A tryptophan, set in a helix beside an arginine, marks the binding site on the target, a cyclase from an unclassified Actinomycetospora (possibly just one domain of it). The binder is a 93-residue minibinder. All structures and binding outcomes here are computed, and none comes from an experiment.

Target sequence: MARLLIEHRVADYERWLQAFDSDLNADGTDGDEFRRKLGVRRYHVMRGADDPNLVLIDMEYDSPQQAEAHLDTMRGIWGQVEGKVIFGPQGRVVETTREREL

Starting binder sequence: DKKEEKKKAILFFYLFFFAYLAIDHFFSENKDDLSDEDVRDVFDFLREFKKSGGSKDALIRLLDKIERKFKDKDKRVREEVRSILESLAEFLQ

At the start, the binder's first helix lays F13, Y14, F17, F18 and L21 across a largely hydrophobic target surface that includes W16, F20, F34, I77 and V85. Its second helix reaches the loop around target L24, and its fourth meets target Q80. Each variant alters the current lead, the best design so far, and is compared with it.

## Variant 1: I10V and Y20K

Carrying I10V and Y20K, the binder is predicted to bind better than the starting design. In the first helix, the smaller V10 keeps target F34 but releases L38 and T73, while K20 keeps target L24 but releases A19. Elsewhere, binder S28 gains a hydrogen bond to target R15 as binder D24 loses its salt bridge there. Neither change can be credited alone, and both carry forward.

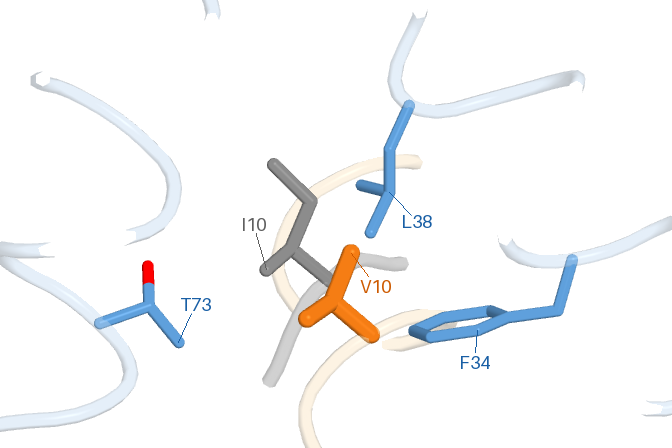
I10V beside target F34, L38 and T73, with the old side chain gray, the new one orange and target residues blue. Throughout, dashed lines are the polar contacts of just the one model drawn; the description keeps to bonds found in a majority of the models.

## Variant 2: S28D

S28D sharply reduces predicted binding. The first-helix serine hydrogen-bonds to target R15, and although aspartate might be expected to pair with arginine, the variant has no reliable placement on the target. Complementary charge alone appears insufficient here.

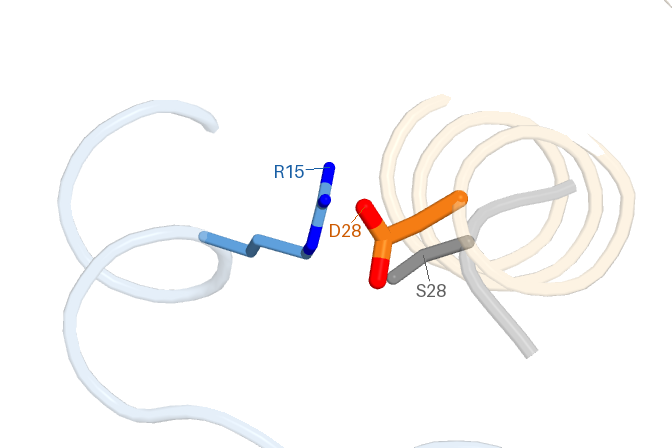
S28D beside target R15.

## Variant 3: L21M and L88A

The variant with L21M and L88A is predicted to bind far worse. Binder L21 rests against target R15, W16, A19 and V85, and fourth-helix L88 against target Q80. No dependable complex emerges, and methionine's flexibility or alanine's lost bulk could be responsible.

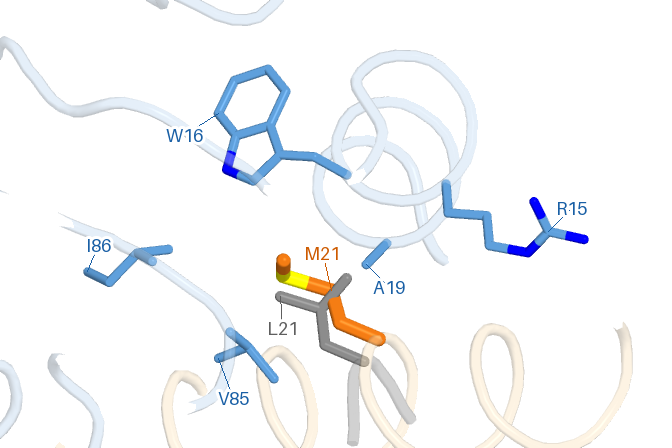
L21M among target R15, W16, A19, V85 and I86.

## Variant 4: F91Y

With F91Y, the binder is impaired in predicted binding. The fourth-helix ring still lies on target G76 and now also touches Q80, so lost contacts do not explain the decline. The added hydroxyl may be poorly accommodated.

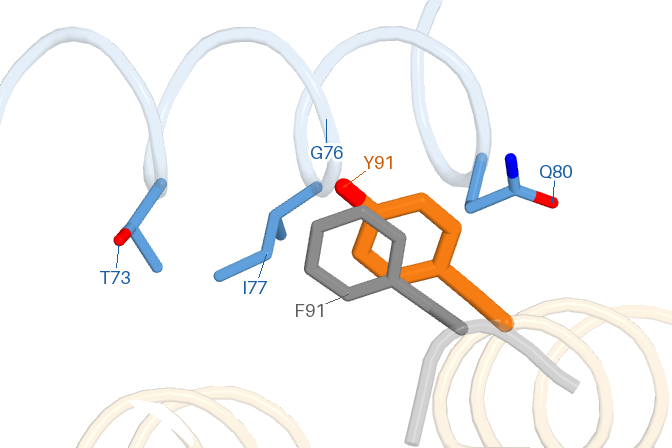
F91Y near target T73, G76, I77 and Q80.

## Variant 5: L88E

The computed effect of L88E is a large loss of binding. A charged side chain replaces the leucine against target Q80, and the binder's position becomes uncertain. Together with the L88A variant, this suggests a need for nonpolar bulk, possibly also to support the binder's own fold.

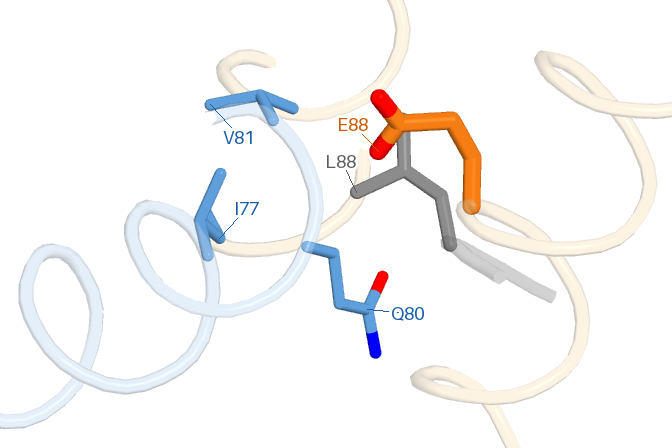
L88E near target I77, Q80 and V81.

## Variant 6: F17Y and S87A

Combining F17Y and S87A gives much weaker predicted binding. Binder F17 nestles against target W16, A19 and F20, and binder S87 against target Q80. The variant yields no trustworthy arrangement. Burying a hydroxyl in the hydrophobic patch may be costly, but removing the serine's could also matter.

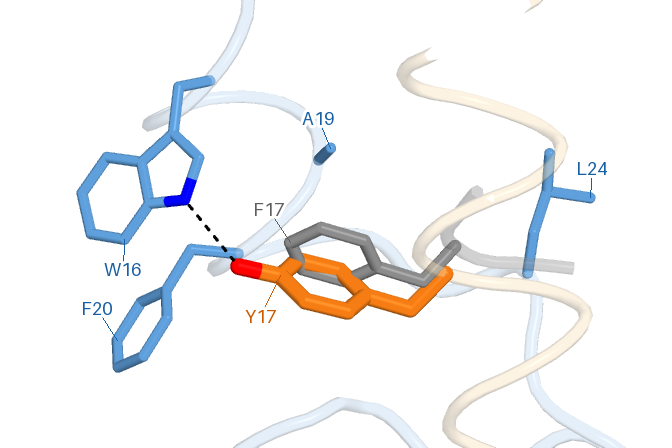
F17Y among target W16, A19, F20 and L24.

## Variant 7: E80Y

Bearing E80Y, the binder is expected to bind less well than the current lead. The fourth-helix glutamate only grazes target K84, and tyrosine finds no stable partner. Binder Y14 gains packing against target H70, but binder L88 leaves target Q80. Losing a negative charge near the lysine may contribute.

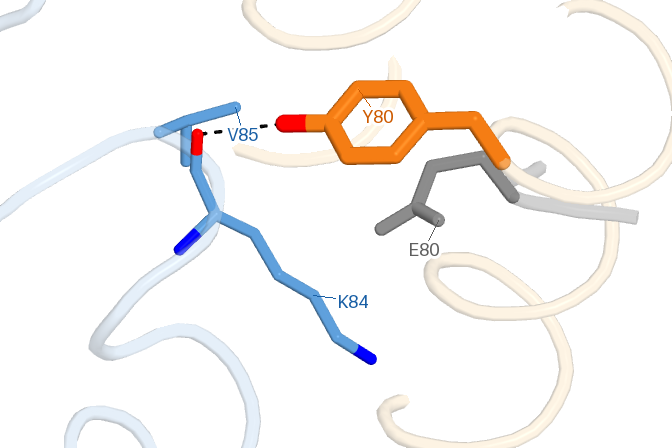
E80Y near target K84 and V85.

## Variant 8: F16Y and L21Y

Together, F16Y and L21Y lower predicted binding. Binder Y16 keeps the contact with target L24. Binder Y21 hydrogen-bonds to the backbone of target A11 and V85 but gives up A19. Despite gains elsewhere, binder F18 loses target V85 and binder S28 loses its bond to target R15, perhaps because the larger ring at 21 displaces the helix.

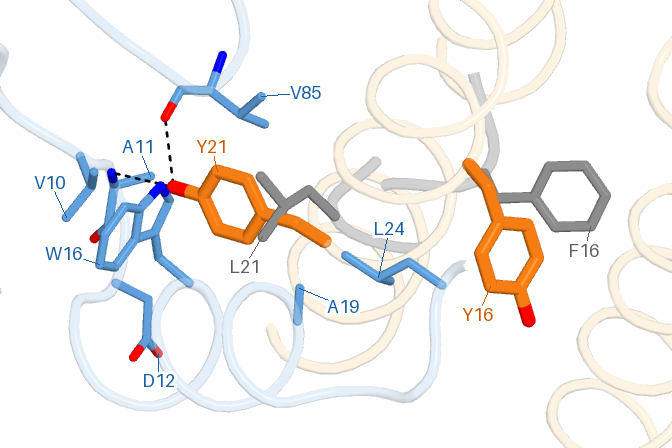
L21Y and F16Y with target V10, A11, D12, W16, A19, L24 and V85.

## Variant 9: A22P and F43N

The A22P and F43N variant binds far worse in the prediction. Binder A22 brushes target V85, and second-helix F43 covers target L24. The new complex is too uncertain to interpret, though proline could disrupt the first helix and asparagine removes a hydrophobic surface.

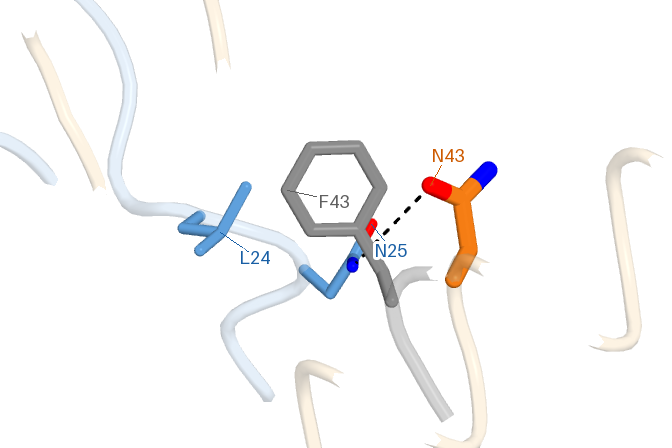
F43N near target L24 and N25.

## Variant 10: F13R and D24W

Carrying F13R and D24W, the binder is severely impaired in predicted binding. Binder F13 lies over target G31 and F34, while binder D24 skims target R15. No convincing bound position results. Either replacing the ring with a charge or crowding the target arginine with tryptophan could account for this.

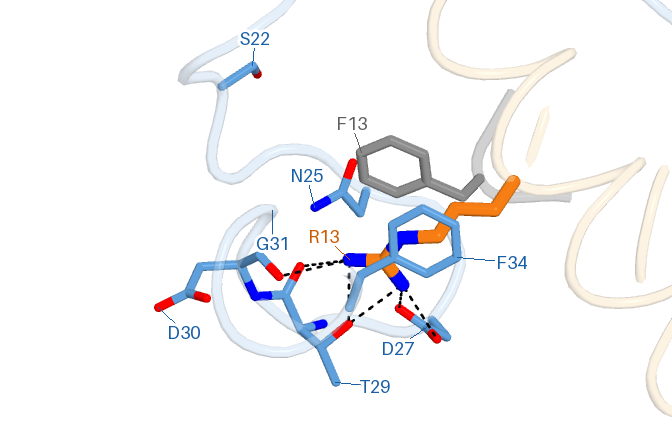
F13R with target S22, N25, D27, T29, D30, G31 and F34.

## Variant 11: F18L

F18L alone greatly reduces predicted binding. The first-helix phenylalanine spans target I77, V81, V85 and I86, whereas the leucine variant cannot be placed with confidence. Since leucine is also hydrophobic, this aliphatic patch probably needs the size or shape of the ring.

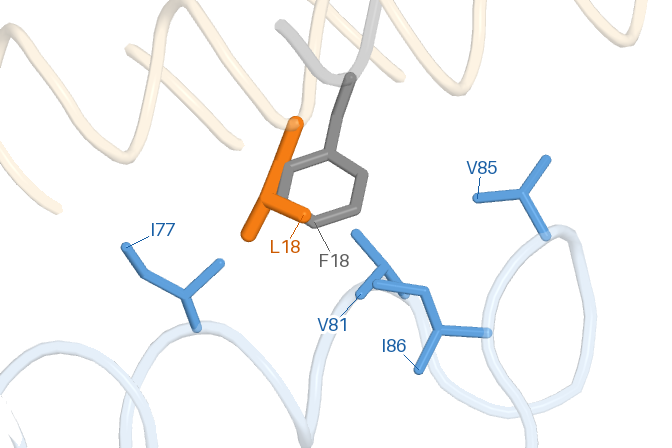
F18L among target I77, V81, V85 and I86.

## Variant 12: A22G and F91E

With A22G and F91E, the variant is expected to bind much worse. The changes remove a light contact with target V85 and the ring lying on target G76, and the prediction settles on no clear complex. Glycine may loosen the first helix, and glutamate may be ill suited to packing against the target.

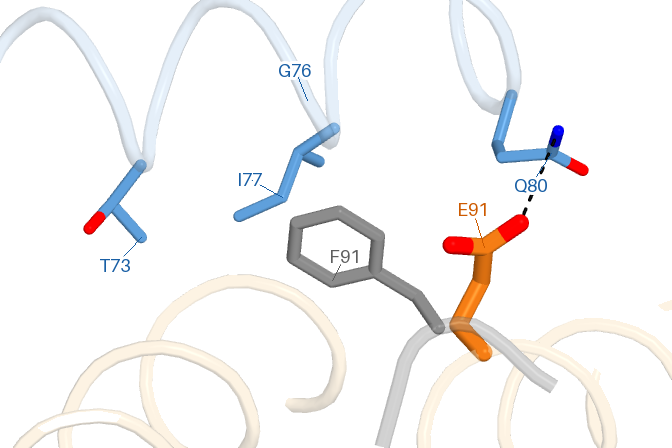
F91E near target T73, G76, I77 and Q80.

## Variant 13: F13Y

Carrying F13Y, the binder improves on the current lead in predicted binding. Tyrosine retains target G31 and F34 and also reaches L24. Unlike the arginine tried earlier, it preserves the ring, and its hydroxyl plausibly suits the neighboring polar loop. The change carries forward.

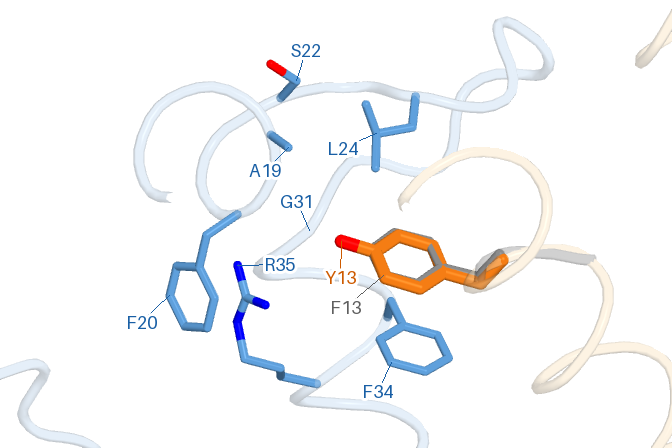
F13Y with target A19, F20, S22, L24, G31, F34 and R35.

## Variant 14: S87L

S87L causes a steep fall in predicted binding. Serine lightly touches target Q80, and leucine makes only glancing contact with Q80, V81 and K84. Meanwhile, binder I84 loses target K84 and binder L88 loses target Q80 and V81, suggesting that the added bulk pushes the fourth helix away.

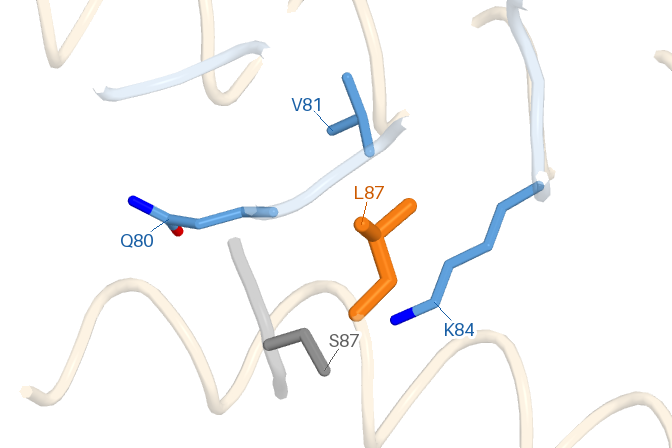
S87L near target Q80, V81 and K84, with the old binder laid onto the new pose.

## Variant 15: L21I and F91I

The variant with L21I and F91I is predicted to bind better. Binder I21 keeps target W16 and V85 and adds A19. Binder I91 keeps target Q80 and exchanges G76 for the hydrophobic I77 and V81. Nearby, binder S87 gains a hydrogen bond to target K84, while binder L88 leaves target Q80. The branched side chains may fit more snugly, though their contributions cannot be separated. Both carry forward.

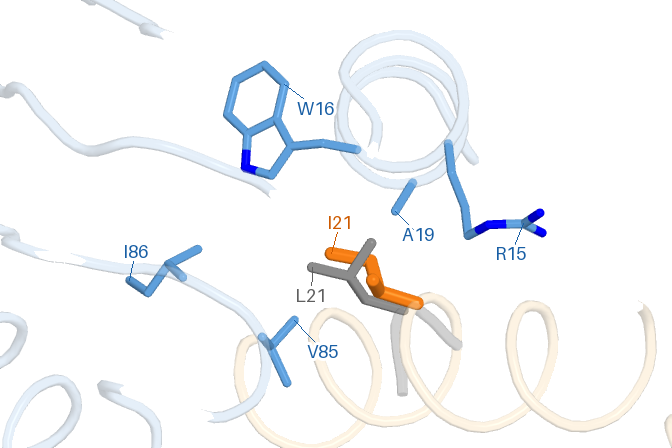
L21I among target R15, W16, A19, V85 and I86.

## Variant 16: H25G

With H25G, the binder is improved in computed binding. The first-helix histidine leans on target R15, which glycine scarcely reaches. The contacts do not explain the gain, though removing the ring may give the arginine room. The change carries forward.

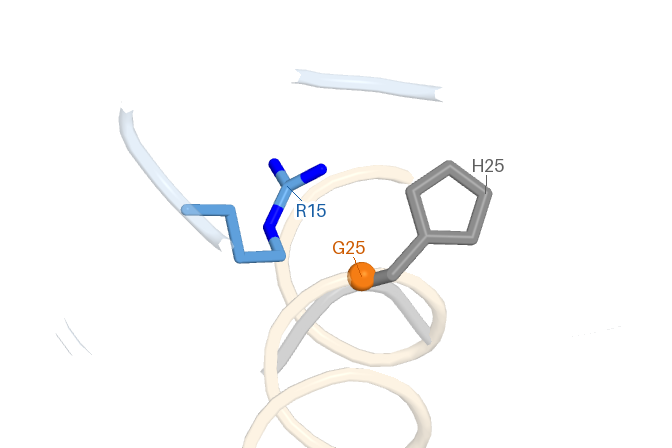
H25G beside target R15.

## Variant 17: F17L and I91L

F17L with I91L lowers predicted binding substantially. Binder L17 holds only target A19, losing W16 and F20, whereas binder L91 retains target I77 and Q80. Binder Y13 gains a hydrogen bond to target R35 but leaves G31. The lost aromatic packing is the likelier cause, although neither change is tested alone.

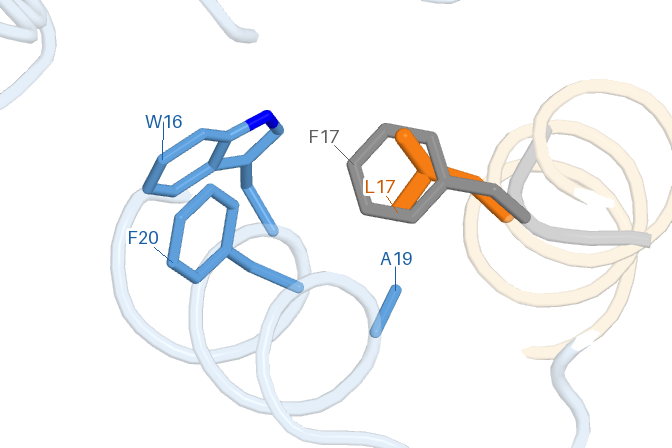
F17L beside target W16, A19 and F20.

## The final design and the target's preferences

The best design overall is variant 16, which combines I10V, F13Y, Y20K, L21I, H25G and F91I. It is predicted to bind far better than the starting design, with a confidently modelled interface.

Final binder sequence: DKKEEKKKAVLFYYLFFFAKIAIDGFFSENKDDLSDEDVRDVFDFLREFKKSGGSKDALIRLLDKIERKFKDKDKRVREEVRSILESLAEILQ

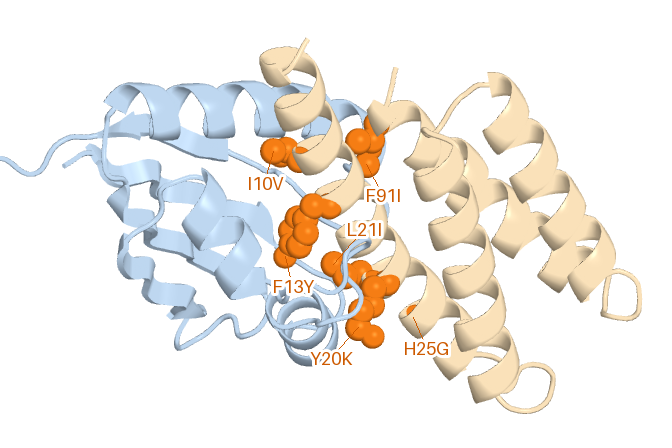
The final complex, with the target pale blue, the binder pale orange and side chains that differ from the start as orange spheres.

The predictions favor an aromatic face on the binder's first helix. F18 covers target I77, V81, V85 and I86, and F17 meets target W16, A19 and F20, with the evidence for phenylalanine firmest at 18. Tyrosine is preferred at binder position 13, over target G31 and F34, and the untested binder Y14 hydrogen-bonds to target H70. Isoleucines at binder positions 21 and 91 are favored as a pair, the first against target W16 and V85, the second against target I77 and Q80.

Near target R15, the predictions favor small, neutral residues at binder positions 25 and 28, glycine and a hydrogen-bonding serine respectively. In the fourth helix, they favor keeping binder E80, S87 and L88. They disfavor shrinking the ring at binder position 18, adding negative charge at 28 or 88, adding bulk at 87, and placing tyrosine at 80 or 91.